Substitutions in a minibinder against a DZIP3-like HEPN domain-containing protein from Mytilus

Target, DZIP3-like HEPN domain-containing protein (Mytilus): MALSKVAAMPSLTEEETNFLRFANLLIRISPKAVRIVFDKYFQPCGLNVVLTQSKGKLEFLNQRKILNKSQMDLLYPSQGNSKSSDMDLTLMICLLRNLQKMKIEDLLPAAALISEEADLSRIKYYRNWIAHNTDGYIDKQDFLAMWINVCEVNPHVFN
Starting design, a minibinder of 83 residues: MSEEKKSPEELAEFFGRFSVGIAEVMLRLYERGKAGDPKEFFAEVIKNEMKGMAEIFVDILEKYAEDEKFKQFVKFLREKLKE

Modelled complex:
């Protein structure tokens, strides 16, 4: 469905656009940290060795709709090898959870837990919070007030 | 919680705490992942990926950080953005 973005979009306020840009930057930079952990666990044996040995389990996850076709195509490309640099946060978390048996949960862990599994769970939680809160749970006046309070009315931000 | 509407002030505090949380997690994960100097790597990532928005990010971290060790890291980030 390539060309729908050429159609006129509804106008967004500058503040809504800045929030979406900032939230997307936070989501985009967090996968870099997760990839370091991902590579720590998958690179010793080799990512593609592990994927070959685990194909049956990953096909089962695809049958259960836990992995979609696009994700399966990244894992088993028709040409070349799968690379962690091509994976998003969701796919990396899925493989850590299912192939490395990490207890990565959906809820925000207790603040005192600073284990690797707890931190991965936190990143997943924060990404999901942003995704759900950009789709209409915050009306425009509440969003503006929230953004101003976050930034403390910095003249360089709101002049 | 699913039907409870939060005030703008509550949402701002949540977003500020969530931004600190992301930053703390990223730093810890960099430390675990054997990335050279994790603090320098973090600074480089936000300079390259957030550019002008990196100062806003540091402003938020300064406002909402509570841990003294992390506050010192935020001061380090501020200095790195001036370079």
């Amino acid at each position: 469905m390539a060309l729908s973005k050429v159609a006129a979009m509804p106008s967004l306020t500058e503040e809504e656009t800045n929030f979406l840009r900032f939230a997307n930057l936070l989501i985009r930079i967090s996968p870099k940290a997760v990839r370091i952990v991902f590579d720590k666990y998958f690179q010793p044996c080799g990512l593609n060795v592990v994927l070959t040995q685990s194909k049956g389990k990953l096909e089962f996850l695809n049958q259960r709709k836990i992995l979609n076709k696009s994700q399966m195509d990244l894992l088993y490309p028709s040409q070349g090898n799968s690379k962690s640099s091509d994976m998003d946060l969701t796919l990396m978390i899925c493989l850590l959870r299912n192939l490395q048996k990490m207890k990565i949960e959906d809820l925000l862990p207790a603040a005192a837990l600073i284990s690797e599994e707890a931190d991965l769970s936190r990143i997943k939680y924060y990404r999901n919070w942003i995704a759900h809160n950009t789709d209409g749970y915050i009306d425009k006046q509440d969003f503006l007030a929230m953004w101003i309070n976050v930034c403390e009315v910095n003249p360089h931000v709101f002049n | 919680m699913s039907e409870e509407k939060k005030s703008p002030e509550e949402l701002a505090e949540f977003f500020g705490r969530f931004s600190v949380g992301i930053a703390e997690v990223m730093l810890r994960l960099y430390e675990r992942g054997k990335a050279g100097d994790p603090k320098e790597f973090f600074a480089e990532v936000i300079k390259n990926e957030m550019k002008g928005m990196a100062e806003i990010f540091v402003d938020i971290l300064e406002k909402y950080a509570e841990d003294e060790k992390f506050k010192q890291f935020v001061k380090f980030l501020r200095e790195k953005l001036k370079e």

All structures and outcomes below were computed; none was measured in an assay.

1. The first mutant combined A12K, in binder helix 1, with M50F, in helix 2. It was a better predicted binder than the starting design and became the parent. Ala12 had touched the target's Met146, Asn149 and Val150; Lys12 instead lay against Glu15 and Phe19 and formed a salt bridge with Glu15. Phe50 kept Met50's contacts with target Phe22 and Leu25, and exchanged Ile29 for Leu26. The pose shifted, so neither substitution can be credited alone, but a positive charge beside Glu15 probably suited the site.

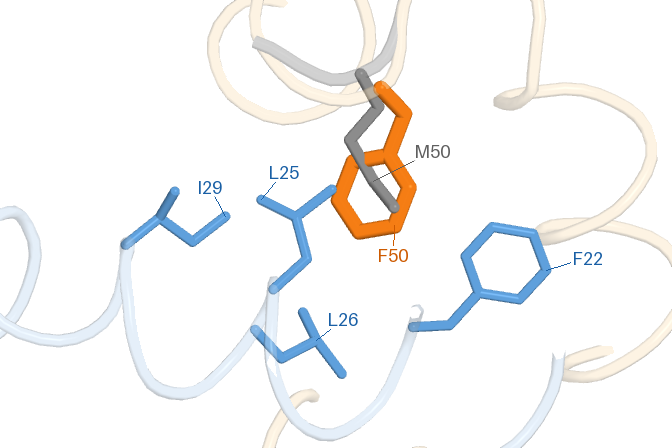
M50F, with the old side chain in gray, the new one in orange and the target's Phe22, Leu25, Leu26 and Ile29 in blue; the old binder is laid onto the new pose. These views use one predicted model apiece and draw its polar contacts as dashes; the description keeps to bonds found in a majority of the models.

2. The next mutant carried L11K and M26R, both in helix 1. It was predicted to bind far worse, and the parent was kept. Leu11 had touched the target's Glu16, Phe143 and Leu144; Lys11 kept only Glu16, through a salt bridge. Met26 had rested on Leu26, Ile29, Ser30 and Ala33. Arg26 held on to Ile29 and Ala33, and its side chain hydrogen-bonded to the backbone of Ile29. Placing charge on this largely nonpolar surface was a likely cost, though the two substitutions were not separated.

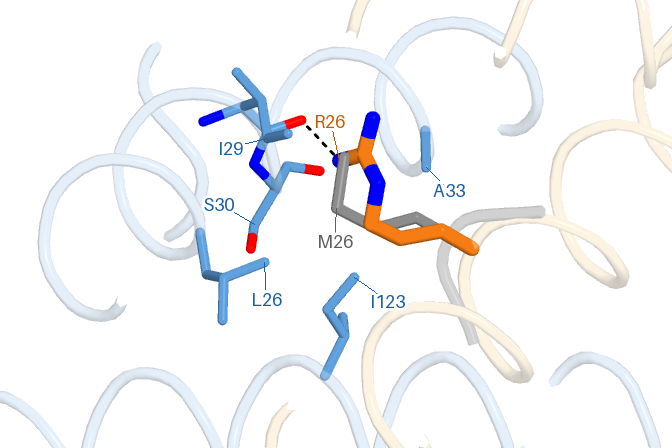
M26R, with the target's Leu26, Ile29, Ser30, Ala33 and Ile123.

3. L11M was then paired with G33L, near the end of helix 1. The modelled interaction became much weaker, so the parent stayed. Met11 touched only the target's Met146, in place of Leu11's three contacts. Leu33 rested on target Ile36, which Gly33 had scarcely reached. Elsewhere, binder Leu29 lost target Val37 as the pose shifted. The added bulk at position 33 may have disturbed the fit, but the contacts do not settle which substitution was responsible.

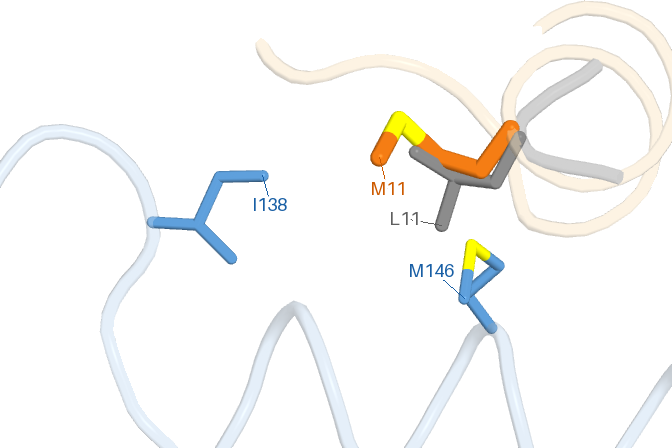
L11M, with the target's Ile138 and Met146; the old binder is laid onto the new pose.

4. L11E and V25R, again in helix 1, were tested together. This mutant was a poorer predicted binder and was not carried forward. Glu11 had only a marginal contact with the target's Leu12. Val25 had touched target Asp119, Arg122 and Ile123; Arg25 gained a salt bridge with Asp119 but lost Ile123 and lay close to the like-charged Arg122. That repulsion may have offset the new salt bridge, although L11E could also have contributed.

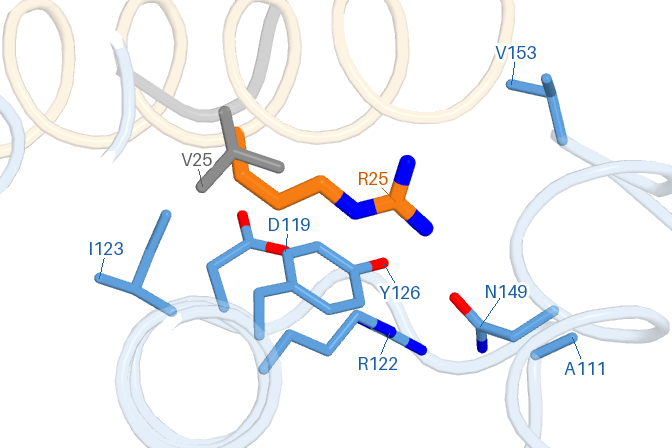
V25R, with the target's Ala111, Asp119, Arg122, Ile123, Tyr126, Asn149 and Val153.

5. The fifth mutant joined F18Y, in helix 1, to K34S, in the loop that follows it. The pair was expected to hurt binding, and the parent was retained. Tyr18 kept Phe18's contacts with the target's Ala23, Tyr126, Trp129 and Ile130, added Ile27, and hydrogen-bonded through its side chain to the backbone of Tyr126. Ser34 lost Lys34's contact with target Ile36, perhaps because its side chain is much shorter. The gains around Tyr18 leave the result only partly explained.

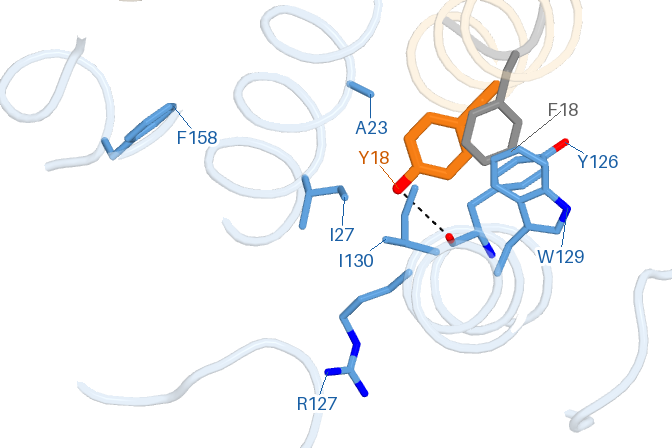
F18Y, with the target's Ala23, Ile27, Tyr126, Arg127, Trp129, Ile130 and Phe158.

6. R32N, in helix 1, was combined with M53E, in helix 3. This mutant was a better predicted binder and became the new parent. Arg32 had formed a salt bridge with the target's Asp119, touched Glu116 and hydrogen-bonded through its side chain to the backbone of Ile114. Asn32 gave up all of these, keeping only the hydrogen bond from its own backbone to Lys40. Glu53 kept Met53's contact with target Phe22 and added a salt bridge with Arg21, a plausible gain from opposite charges. The contacts do not explain why losing Arg32 was tolerated.

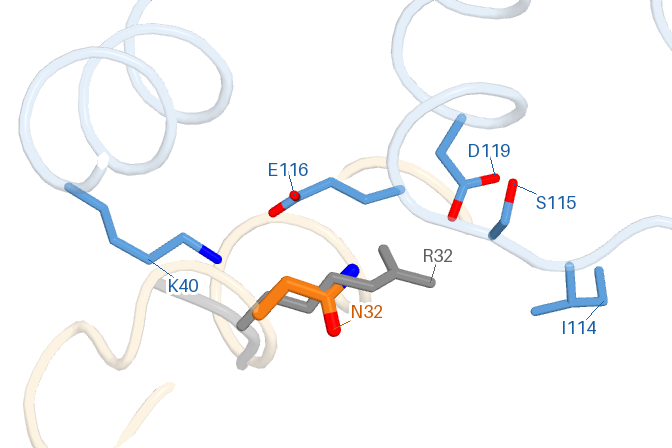
R32N, with the target's Lys40, Ile114, Ser115, Glu116 and Asp119.

7. I22V, in helix 1, was introduced with Y64E, in helix 3. The mutant was predicted to bind far worse, leaving the parent in place. Ile22 had touched the target's Leu26, Ile27 and Tyr126, while Tyr64 had rested on Phe19. The model of this mutant was too uncertain for its new contacts to be read. Exchanging an aromatic ring for a negative charge beside Phe19 is one possible cause, but it was not tested alone.

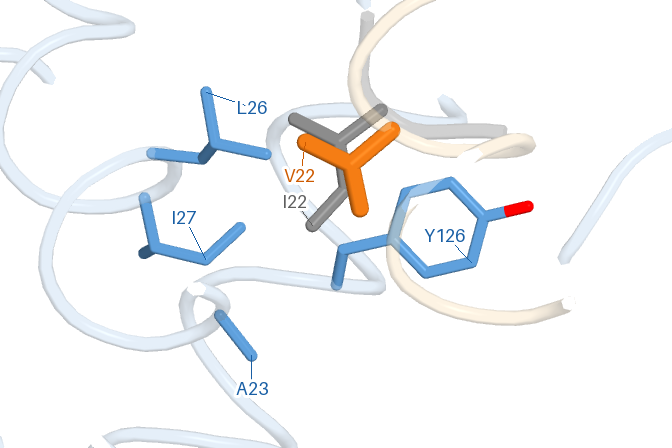
I22V, with the target's Ala23, Leu26, Ile27 and Tyr126.

8. I22V returned, this time with F41E in helix 2. The modelled interaction got stronger, and both substitutions passed into the new parent. Val22 kept all three of Ile22's target contacts: Leu26, Ile27 and Tyr126. Glu41 lost Phe41's contact with target Ile36 and found no steady replacement. Binder Phe18 also gained target Ile27. A slightly smaller side chain at position 22 evidently still fitted here, but the contacts do not show which substitution brought the improvement.

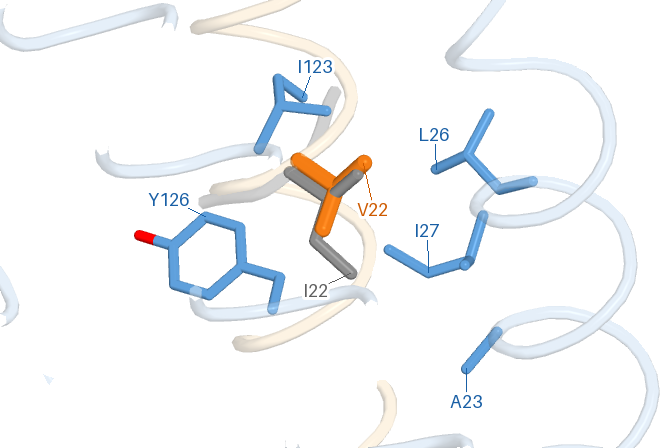
I22V, with the target's Ala23, Leu26, Ile27, Ile123 and Tyr126.

9. F15R and R17L changed two nearby positions in helix 1. Together they made a poorer predicted binder, and the parent was kept. Phe15 had touched the target's Phe19, Leu20, Trp129 and Ile130; Arg15 kept only Phe19 and added Asn18. Leu17 settled on target Val157, which Arg17 had scarcely reached. The pose shifted, and binder Lys12 lost its salt bridge with Glu15. Losing an aromatic ring from a greasy, aromatic pocket was probably costly.

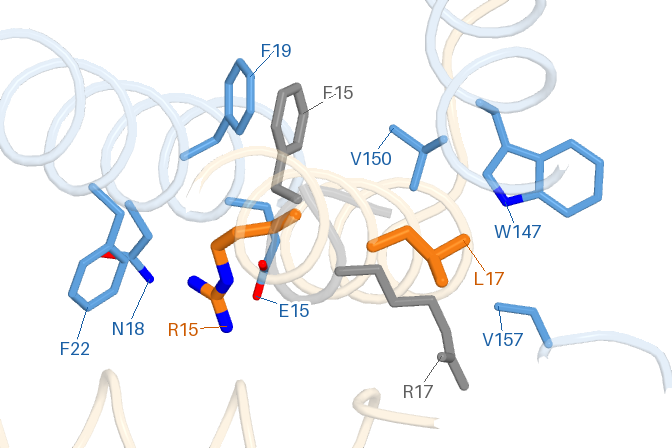
F15R and R17L, with the target's Glu15, Asn18, Phe19, Phe22, Trp147, Val150 and Val157.

10. K6Y, in the loop before helix 1, was paired with E53S in helix 3. Predicted binding was essentially unchanged, so the parent was not replaced. Tyr6 kept Lys6's contact with the target's Phe143. Ser53 still touched target Phe22 but lost Glu53's salt bridge with Arg21. That salt bridge may therefore contribute little, unless K6Y compensated for its loss.

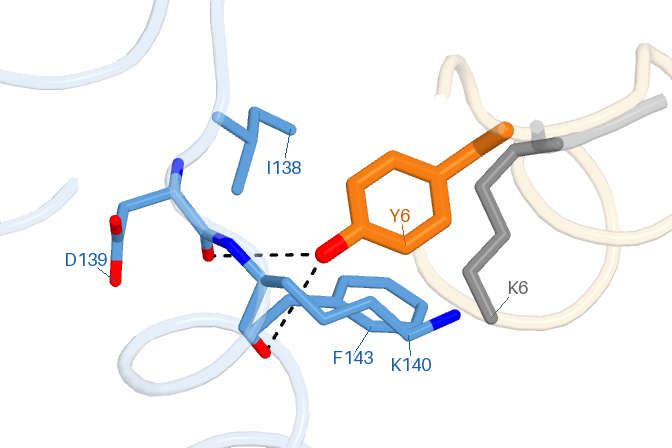
K6Y, with the target's Ile138, Asp139, Lys140 and Phe143; the old binder is laid onto the new pose.

11. K12A and V22I reversed two earlier substitutions in helix 1. The mutant was predicted to bind worse and was set aside. Lys12 had touched the target's Glu15, Glu16 and Phe19 and formed a salt bridge with Glu15; Ala12 had only a marginal contact with Phe19. Ile22 kept Val22's contacts with Leu26, Ile27 and Tyr126. The missing positive charge beside Glu15 is the likelier reason, although the pose also shifted.

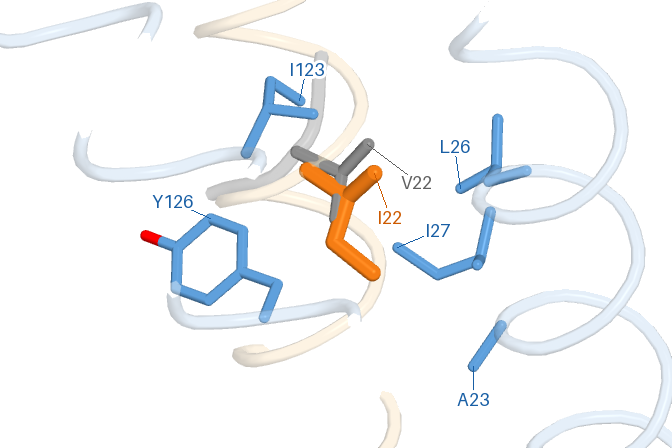
V22I, with the target's Ala23, Leu26, Ile27, Ile123 and Tyr126.

12. F18Y was tried again, now with E66D in the loop after helix 3. The mutant was expected to bind about as well as the parent, which was retained. Tyr18 kept the target's Ala23, Tyr126 and Ile130, exchanged Ile27 for Trp129 and Met146, and hydrogen-bonded through its side chain to the backbone of Tyr126. Asp66 lost only a marginal contact with target Val157. Tyrosine, still aromatic, seemed an acceptable stand-in for phenylalanine.

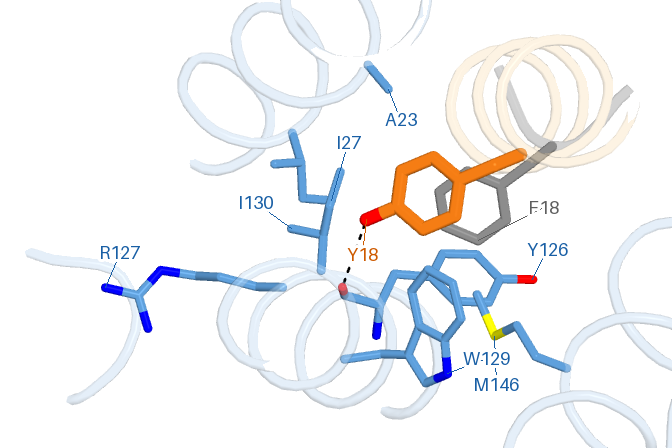
F18Y, with the target's Ala23, Ile27, Tyr126, Arg127, Trp129, Ile130 and Met146.

13. M26R also reappeared, alongside R17K, both in helix 1. The modelled interaction was far weaker, and the parent stayed. Met26 had touched the target's Leu26, Ile29, Ser30 and Ala33; Arg26 kept only Ile29. Lys17 lost no more than Arg17's marginal contact with target Val157. The pose shifted, but a charged side chain again appeared poorly suited to this mostly nonpolar surface.

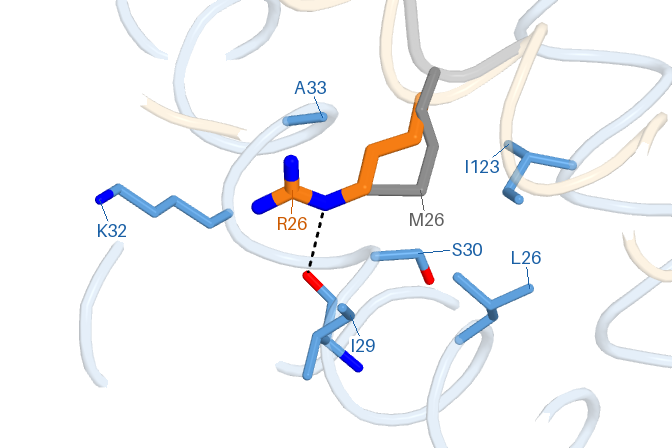
M26R, with the target's Leu26, Ile29, Ser30, Lys32, Ala33 and Ile123.

14. L11M and F15Y were combined in helix 1. Predicted binding was nearly the same, and the parent was unchanged. Leu11 no longer had a steady target contact in this parent, and Met11 only grazed Glu16. Tyr15 kept Phe15's contacts with the target's Phe19 and Leu20 but lost Trp129 and Ile130. Its retained aromatic ring may explain why the change was tolerated.

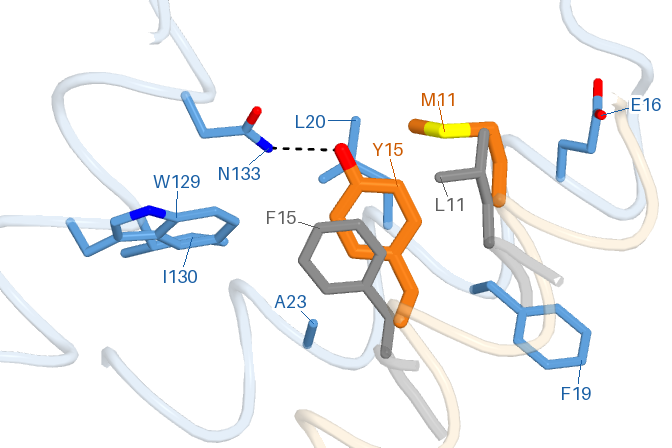
F15Y and L11M, with the target's Glu16, Phe19, Leu20, Ala23, Trp129, Ile130 and Asn133.

15. G16F and V22F both placed a large aromatic residue in helix 1. The mutant was a poorer predicted binder, so the parent was kept. Phe16 touched the target's Glu15, whereas Gly16 had barely met Phe19. Phe22 retained Val22's contacts with Leu26, Ile27 and Tyr126 and added Ser30 and Ile123. Despite these gains the pose shifted, and binder Lys12 lost target Phe19. The extra bulk probably disturbed the surrounding fit.

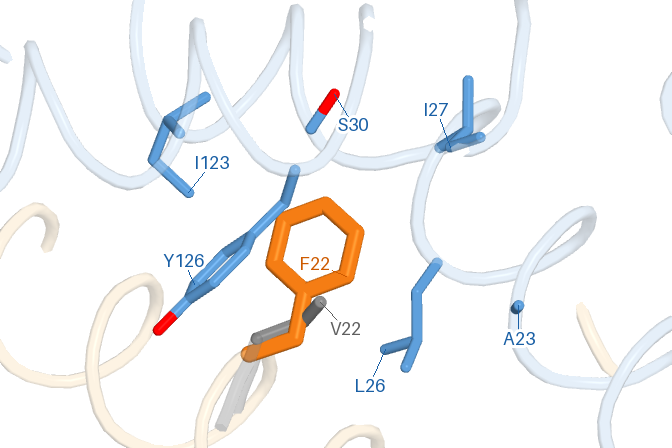
V22F, with the target's Ala23, Leu26, Ile27, Ser30, Ile123 and Tyr126.

The best design was the parent from the eighth mutant, carrying A12K, I22V, R32N, F41E, M50F and M53E. It was a far better predicted binder than the starting design.

Final design: MSEEKKSPEELKEFFGRFSVGVAEVMLRLYENGKAGDPKEEFAEVIKNEFKGEAEIFVDILEKYAEDEKFKQFVKFLREKLKE

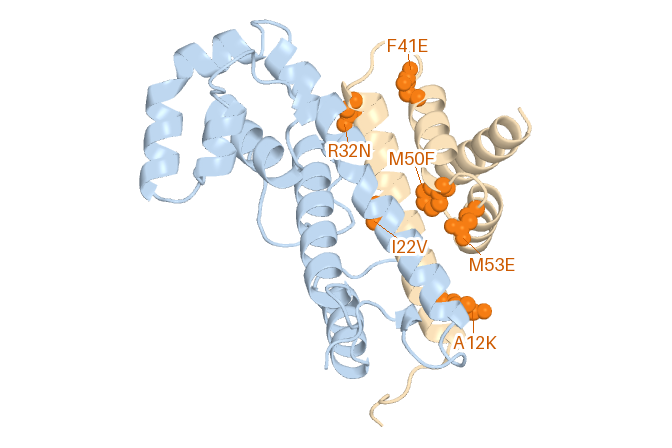
The whole final complex, with the target in pale blue, the binder in pale orange and the side chains that differ from the starting design as orange spheres.

What this target wants from a binder

The predictions favor a mostly nonpolar helix 1. Position 26 gives the clearest lesson: Met suits target Leu26, Ile29 and Ala33, while Arg accompanied a large loss twice, with different partners. Positions 15 and 18 favor aromatic side chains against Phe19, Trp129, Ile130 and Tyr126. Tyr was tolerated at 15, and at 18 in one of two pairings; Arg at 15 came with a loss. Position 22 favors a modest aliphatic side chain, with Phe probably too bulky.

Around this surface, Lys12 is favored beside target Glu15: gaining it accompanied an improvement, and removing it a loss. Phe50 suits the greasy patch of Phe22, Leu25 and Leu26, although its own effect was never isolated. Glu53 can pair with Arg21 but may be dispensable, and Arg32 and Phe41 proved replaceable.

The predictions advise against charge at position 26, and more tentatively against Arg at 25, near target Arg122, Glu at 64, near Phe19, and added bulk at Gly16 or Gly33. These last cautions come from paired substitutions and remain uncertain.